Designing a nanobody against 5-oxoprolinase subunit PxpB

This site on 5-oxoprolinase subunit PxpB poses a problem of mixed chemistry. Aromatic and aliphatic side chains lie among glycine-rich loops and a few charged groups, so a binder has to cover greasy surface while finding partners for the polar atoms it buries. All structures and binding changes here come from a computational model's assessment of predicted interfaces, and none is measured.

The target sequence is: MNPTISPVGDSAISIEFGQVIDPKINQRIRQTVAGIESLHLEGIIEMVPTYCALLIQYDALRYTYAELCRILEPICTQPIQSDESELVTVVEIPTVYGGEFGPDLGFVASHNHLTEADVVSIHSGTDYLVYMMGFIPGFTYLGGMDPCIATPRLSSPRTHIPAGSVGIAGEQTGTYPSDSPGGWQIIGRTPLSMYDESREQAALLKAGDYVRYVPIDESVFHCIKKLGTSFKPVVHHVKAGDLRGGK

The starting nanobody is: QVQLQESGGGLVQAGDSLRLSCTTSGSIFLFLEMGWFRQAPGEEREFGASIMVLGDTEYADSVKGRFTISRDNAKNTVYLQMNSLKAEDTAVYYCAALKGPGAFTVEEVDYWGQGTQVTVSS

Predicted complex (target, then binder):
């Protein structure tokens, strides 16, 4: 494991752990963040984990690039320290598939020579790792979708996609956090708010969480909407070996 | 404020290759979906190619097979490799970025570059 440290502009560093989406790389990044935080360094402005790298913004008046590299290198080269009893967080995302909630489910099915029920079973049968948070509040980049349901973006993007819409684009899946235009194939919708400033943690998900889409019917969708903030999302704490899809 | 700066444009002959670069100011490049549009004289700005945060690419039919989009996250740069250039490829090429899972249309792009001229002579 030889991460590469490089400068980014005059006041940031990138620590690159690889070039691919990999849960071990994600774990390495999380460990490195924790190691840096344990040093309580003044002048670290922000740390931004991504799927393969950690970006660190620092106060260039406090550190030179070379000084920071000397501090960071021992931390980012440490072996992965795994606790074999470690639990991961799985957040259930109740989802109505198809119909007006998922207008592209039929196309995704026919494109892949599957039934709609097959697509729902496959899509909801995997726990998806949140590799990184997106720039838009509540949007997450997920990994682990089965390529047998991969489907290109819409040829003509929609001007209005409702918040909570669940979609597929290429080999990626995710949830639109707000009303927006978009080109993803929309297969379903969740009644949950992916971002809500009234919550203690405004974003529903964080990097390192797993997402489990759970099929619900329309009556349950409306019930959860009516409950609003009274509804508490279902959260599991499980061993990595118990994750659906095993990736 | 995000700024996109294109480079690499110029005058070339039909059949030649050219590589455009677009460098992003600031630290948010890793969160951006990146793309290239082009605008020929008297024409509307049109989509050319895009690359998602996680690497998936899409191309307009008119450039598919000849153009390749790629990104280098360490350099905050997106590239457009243009091979087998034709006179019809003459245009101002614009770097474009989206903050999330939007659509690469002129109306929905969040950030534009200033443009770089590519001229292909016979």
């Amino acid at each position: 494991m030889n991460p590469t440290i490089s400068p980014v502009g005059d006041s940031a560093i990138s620590i690159e752990f690889g070039q691919v989406i990999d849960p071990k790389i994600n774990q390495r990044i999380r460990q490195t963040v924790a190691g840096i935080e344990s040093l309580h360094l003044e002048g670290i402005i922000e740390m931004v984990p991504t799927y393969c790298a950690l970006l660190i913004q620092y106060d260039a008046l406090r550190y030179t690039y070379a000084e920071l590299c000397r501090i960071l290198e021992p931390i980012c080269t440490q072996p992965i320290q795994s606790d074999e009893s470690e639990l991961v967080t799985v957040v259930e995302i109740p989802t109505v598939y198809g119909g007006e909630f998922g207008p592209d489910l039929g196309f995704v099915a026919s494109h892949n020579h599957l039934t709609e029920a097959d697509v729902v079973s496959i899509h909801s049968g995997t726990d998806y790792l949140v590799y990184m948070m997106g720039f838009i509040p509540g949007f997450t980049y997920l990994g682990g979708m089965d390529p047998c349901i991969a489907t290109p973006r819409l040829s003509s993007p929609r001007t209005h996609i409702p918040a909570g819409s669940v979609g597929i684009a290429g080999e990626q899946t995710g949830t639109y956090p707000s009303d927006s235009p978009g080109g993803w194939q929309i297969i379903g919708r969740t009644p949950l708010s992916m971002y809500d400033e009234s919550r203690e943690q405004a974003a529903l998900l964080k990097a390192g969480d797993y997402v489990r889409y759970v099929p619900i019917d329309e009556s349950v969708f409306h019930c959860i909407k009516k409950l609003g903030t009274s509804f508490k999302p279902v959260v599991h704490h499980v061993k990595a070996g118990d994750l659906r899809g095993g990736k | 404020q995000v700024q996109l700066q294109e480079s690499g444009g110029g005058l070339v002959q039909a059949g030649d290759s050219l590589r455009l670069s677009c460098t992003t100011s600031g630290s948010i490049f890793l969160f951006l979906e990146m793309g290239w549009f082009r605008q020929a004289p008297g024409e509307e700005r049109e989509f050319g190619a895009s690359i998602m945060v996680l690497g998936d690419t899409e191309y307009a039919d008119s450039v598919k097979g000849r153009f390749t989009i790629s990104r280098d996250n360490a350099k905050n740069t997106v590239y457009l490799q243009m091979n087998s250039l034709k006179a019809e490829d003459t245009a101002v090429y614009y770097c474009a970025a989206l903050k999330g899972p939007g659509a690469f249309t002129v109306e929905e792009v969040d950030y534009w570059g200033q443009g770089t001229q590519v001229t292909v002579s016979s």

Numbering runs sequentially along each chain rather than by an antibody scheme. At the outset, the nanobody's CDR1 lies over the target's Val48, Thr50, Met132 and Phe135, and CDR2 meets the target's Tyr51, Tyr141, Arg153 and Gln172. CDR3 reaches the target's Phe139, Tyr176 and Trp184. Each step makes one or more replacements in the best design so far.

Step 1. Ile28→Val, placed in the starting design, leaves predicted binding about where it was. This CDR1 residue rests against the target's Phe135, and valine, one carbon shorter, does the same. The binder's Met52 loses contact with the target's Arg153 at no evident cost. Either branched side chain seems adequate to cover the ring, and the starting design stands.

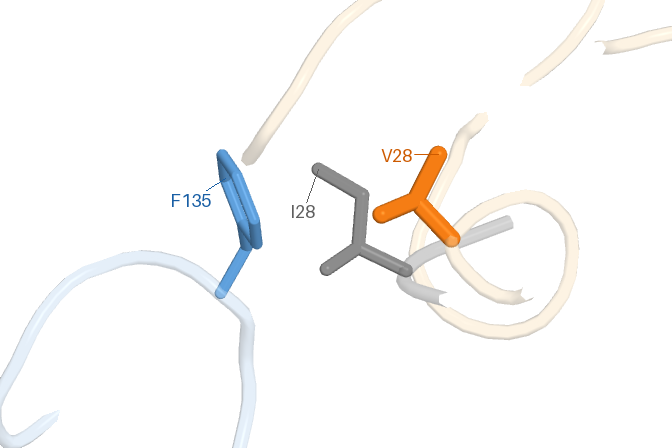
Ile28→Val beside the target's Phe135, with the old side chain in gray, the new one in orange and target residues in blue. Dashes in these pictures mark polar contacts in a single prediction; the description keeps to bonds found in a majority of the models.

Step 2. With Ser27→Glu/Glu33→Leu/Gly100→Ala, predicted binding worsens sharply. The variant cannot be placed on the target with confidence, so there are no new contacts to read. Beforehand, Ser27 in CDR1 only grazes the target's Leu55 and Gln57, and Gly100 in CDR3 grazes its Ile136. Glu33 in CDR1 forms a salt bridge with the target's Arg153, which leucine cannot do. That makes it a plausible culprit, though the three replacements cannot be separated. None is kept.

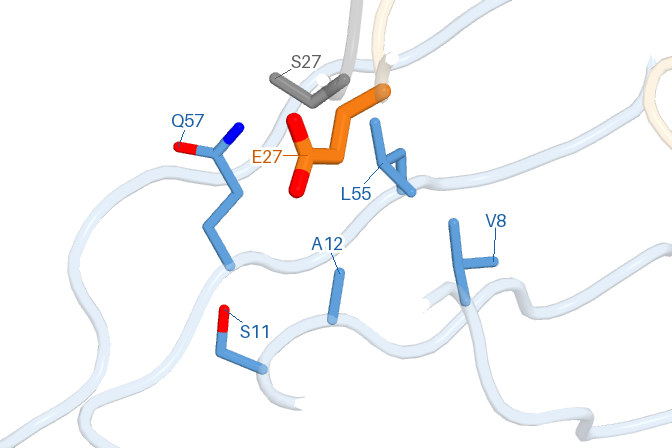
Ser27→Glu, shown with the target's Val8, Ser11, Ala12, Leu55 and Gln57.

Step 3. The Leu30→Pro/Phe31→Ser/Pro101→Arg variant shows reduced predicted binding. In CDR1, proline keeps Leu30's contact with the target's Thr50, but serine only brushes the surface around Met132 and Phe135 that Phe31 covered. In CDR3, arginine still lies against the target's Phe139, Tyr176 and Trp184, yet Pro101's backbone hydrogen bond to Tyr176 disappears, as does the one from the binder's Gly102 to the target's Arg153. Thinner packing and a disturbed CDR3 backbone could both contribute, and the variant is dropped.

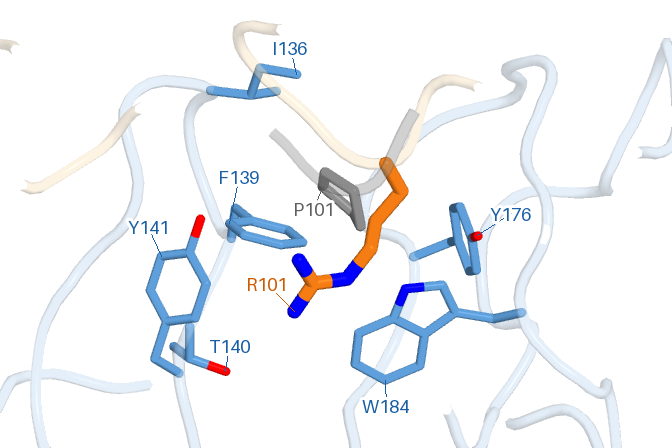
Pro101→Arg among the target's Ile136, Phe139, Tyr141, Tyr176 and Trp184.

Step 4. For Leu30→Ile/Met52→Glu/Gly100→Ala, the model predicts a loss in affinity. The new contacts look attractive enough. Ile30 stays on the target's Thr50, and Ala100 now packs against its Ile136. In CDR2, Glu52 turns methionine's packing on the target's Arg153 and Gln172 into a salt bridge and a hydrogen bond. However, the binder's Pro101 shifts its packing from the target's Tyr176 to Tyr141. That shift, or the cost of stripping water from a carboxylate, may outweigh the gains, and the starting design remains the best so far.

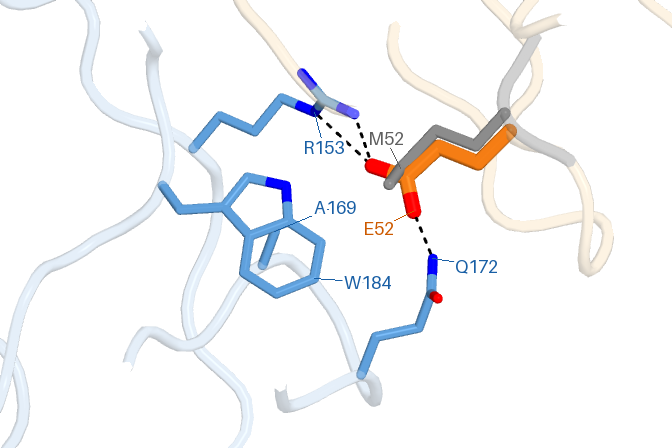
Met52→Glu with the target's Arg153, Ala169, Gln172 and Trp184.

Step 5. Introduced together, Leu30→Tyr/Phe31→Lys/Asp56→Glu produce a gain in predicted binding. Where leucine reached only the target's Thr50, Tyr30 spreads across Val48, Thr50, Leu55 and Met132. Lys31 gives up phenylalanine's contacts with Val48 and Met132 but stays against the target's Gly134 and Phe135, presumably through its aliphatic stem. In CDR2, the longer Glu56 settles onto the target's Gly170, which aspartate only skimmed. The aromatic cover of the hydrophobic patch has in effect moved along by one residue, although no single replacement can claim the gain. All three are carried forward.

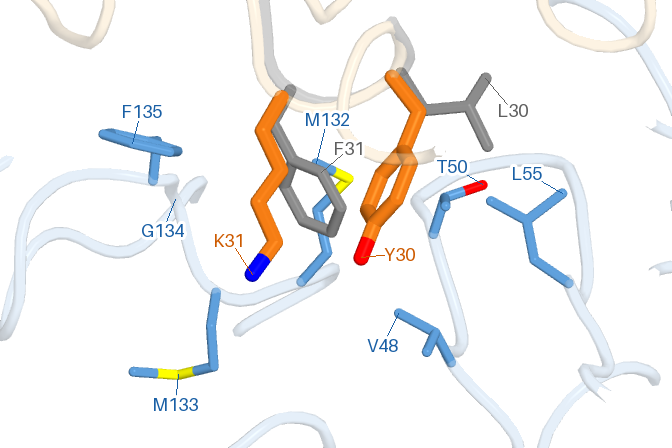
Leu30→Tyr and Phe31→Lys with the target's Val48, Thr50, Leu55, Met132, Gly134 and Phe135.

Step 6. Ser27→Tyr, placed in this new background, leaves computed binding essentially unchanged. Serine hardly reaches the target's Gln57, whereas tyrosine hydrogen-bonds to it and packs against both it and Leu55. These additions probably lie at the rim of the site, where water competes well and fixing a large side chain can cost as much as it earns. Ser27 stays.

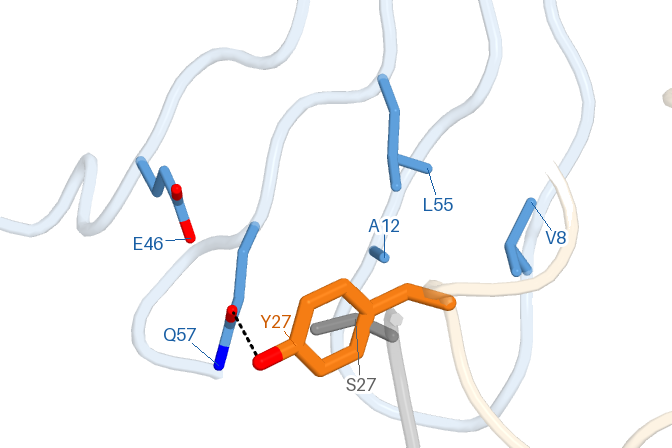
Ser27→Tyr near the target's Val8, Ala12, Glu46, Leu55 and Gln57.

Step 7. Predicted binding with Glu33→Pro worsens. In the best design so far, Glu33 hydrogen-bonds to the target's Tyr141, and proline can only brush that ring. The binder's Leu54 also comes away from the target's Tyr141 and Gln172, and its Ala103 from Gly182. A new contact between the binder's Leu32 and the target's Phe135 does not compensate. This single replacement suggests that position 33 needs a polar group with some reach, though proline may also strain the backbone. Glu33 is retained.

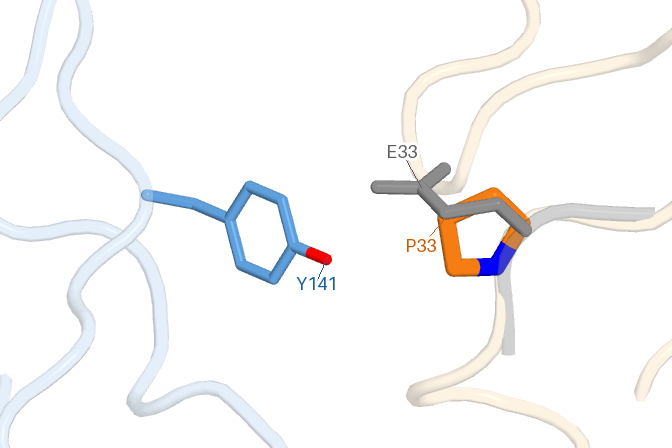
Glu33→Pro next to the target's Tyr141.

Step 8. The Tyr30→His/Glu56→Arg/Gly102→Ala variant shows greatly reduced binding in the model. Histidine keeps the target's Val48 and Thr50 but loses Leu55 and Met132. Arg56 leaves the target's Gly170 for a salt bridge with Glu171. In CDR3, Gly102 lay lightly along the target's loop from Pro181 to Gly183; alanine makes a backbone hydrogen bond to Arg153, while neighboring Ala103 loses the target's Gly182. The contacts do not explain so large a fall, although a methyl group at 102 might hinder close approach to that loop. The variant is discarded.

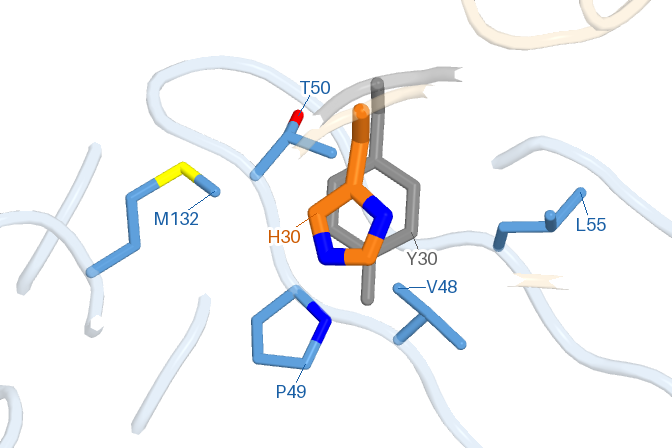
Tyr30→His with the target's Val48, Pro49, Thr50, Leu55 and Met132.

Step 9. For Pro101→Tyr, the prediction is a loss in affinity. Tyrosine preserves the packing on the target's Phe139, Tyr176 and Trp184 and the backbone hydrogen bond to Tyr176. It also reaches Ile136, Pro177 and Ser180 and hydrogen-bonds to Ser178, while the binder's Ala103 loses the target's Gly182. More contact is evidently not enough. Since arginine here was also part of a poorer variant, the likely reading is that proline's compact ring suits this aromatic pocket and holds CDR3 in shape. Pro101 stays.

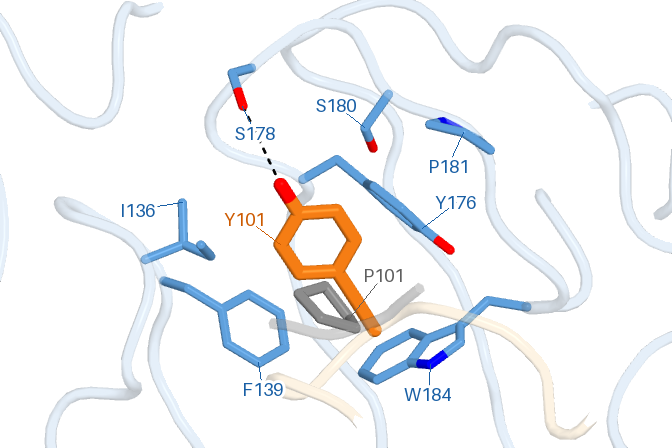
Pro101→Tyr among the target's Ile136, Phe139, Tyr176, Ser178, Ser180 and Trp184.

Step 10. Introduced into the best design so far, Gly55→Gln/Lys99→Gln/Thr105→Pro produce a large loss in predicted binding. Gly55 in CDR2 had no stable contact, and glutamine packs against and hydrogen-bonds to the target's Tyr51. In CDR3, Gln99 lies on the target's Phe135 as lysine did, though without the positive charge, and Pro105 loses threonine's contact with the target's Pro157. Removing a glycine and adding a proline both restrict the backbone, so altered loop shapes may matter more than these modest contact changes. None of the three is kept.

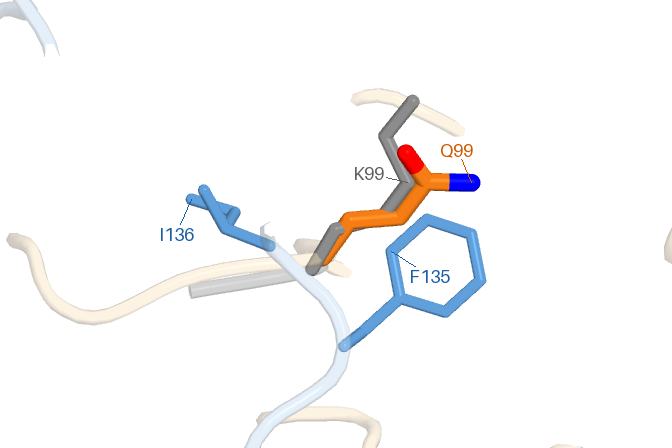
Lys99→Gln beside the target's Phe135 and Ile136.

Step 11. Glu108→Leu, made on its own, shifts predicted binding favorably. The CDR3 glutamate lay against the target's Pro181, a nonpolar ring with nothing to offer a charge. Leucine packs on both Pro181 and Pro157, and the gain plausibly comes from matching hydrocarbon with hydrocarbon. The binder's Ala103 again loses the target's Gly182, so that contact appears dispensable and is a weak explanation for the earlier losses. Leu108 is carried forward.

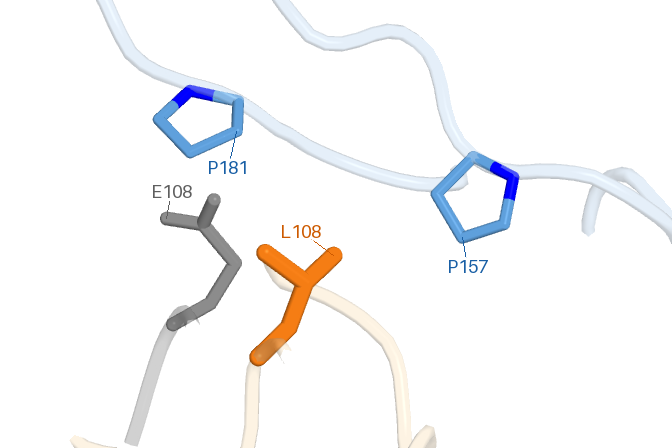
Glu108→Leu with the target's Pro157 and Pro181.

Step 12. With Val53→Pro, computed binding improves. Both residues pack on the target's Met132 and Tyr141, so the visible differences lie around this CDR2 position. The binder's Lys31 gains a backbone hydrogen bond to the target's Tyr141, Glu33 exchanges its hydrogen bond to Tyr141 for the salt bridge with Arg153, and Met52 packs on the target's Gln172. Proline may fix the loop in a shape that seats its neighbors better. It joins the best design so far.

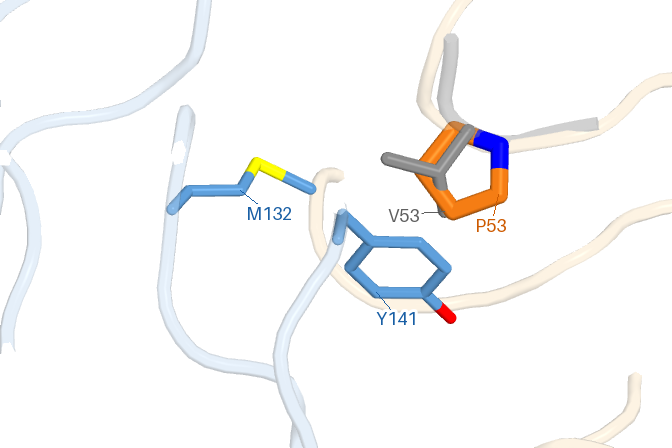
Val53→Pro against the target's Met132 and Tyr141.

Step 13. The Ile28→Val variant, now in a much altered background, again shows roughly unchanged predicted binding. Valine covers the target's Phe135 as isoleucine does, and no other contact changes. The extra carbon seems to contribute little in either setting, and Ile28 stays.

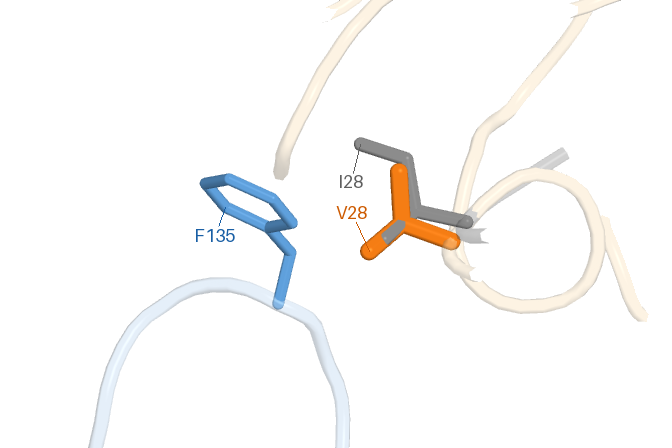
Ile28→Val alongside the target's Phe135.

Step 14. For Tyr30→Leu, the model predicts no appreciable change in affinity. Tyrosine at this point covers the target's Val48, Thr50 and Met132, and leucine keeps only Thr50. Meanwhile the target's Tyr51 gains hydrogen bonds from the binder's Pro53 backbone and from framework residue Asn73, which may offset the lost packing. Tyr30 is retained, but the result warns against crediting it alone for step 5, or blaming step 8 simply on lost contacts at this position.

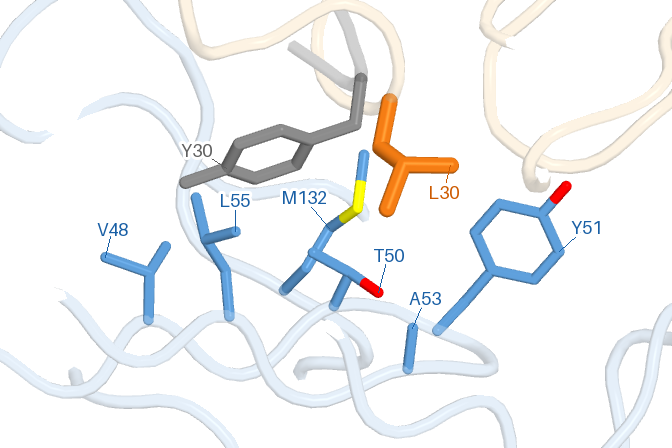
Tyr30→Leu with the target's Val48, Thr50, Tyr51, Leu55 and Met132.

The best design overall is the one from step 12, which carries Leu30→Tyr/Phe31→Lys/Val53→Pro/Asp56→Glu/Glu108→Leu. It is predicted to bind far better than the starting nanobody, and its interface is modelled with confidence.

Its sequence is: QVQLQESGGGLVQAGDSLRLSCTTSGSIFYKLEMGWFRQAPGEEREFGASIMPLGETEYADSVKGRFTISRDNAKNTVYLQMNSLKAEDTAVYYCAALKGPGAFTVELVDYWGQGTQVTVSS

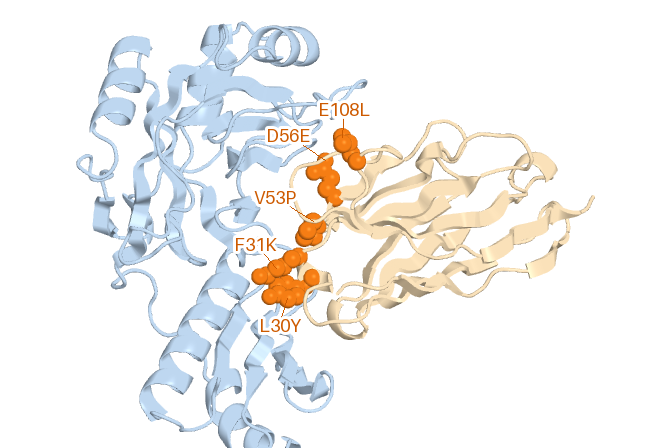
The whole final complex, with the target in pale blue, the binder in pale orange and the side chains that differ from the start as orange spheres.

Against this target, the predictions favor compact, mostly nonpolar packing around a few well-placed polar groups. The clearest preferences in the binder are proline at 101 in the pocket of the target's Phe139, Tyr176 and Trp184, proline at 53 against Met132 and Tyr141, and leucine at 108 across Pro157 and Pro181. Glutamate is favored at binder position 33, within reach of the target's Arg153 and Tyr141. Position 28 accepts isoleucine or valine against the target's Phe135, and position 30 accepts tyrosine or leucine over Thr50. Lys31 and Glu56 are supported only as part of a group, and Leu54 packs on the target's Ile21, Tyr51 and Tyr141 but was never varied.

The predictions argue against a bulky side chain at 101, proline at 33 and a carboxylate against the target's prolines. Replacing the binder's Met52, Lys99, Thr105 or glycines 55, 100 and 102 calls for caution, although each was changed only in combination. An added salt bridge or hydrogen bond is not in itself a reason to expect tighter binding here, since several variants gain one and fare no better, or worse.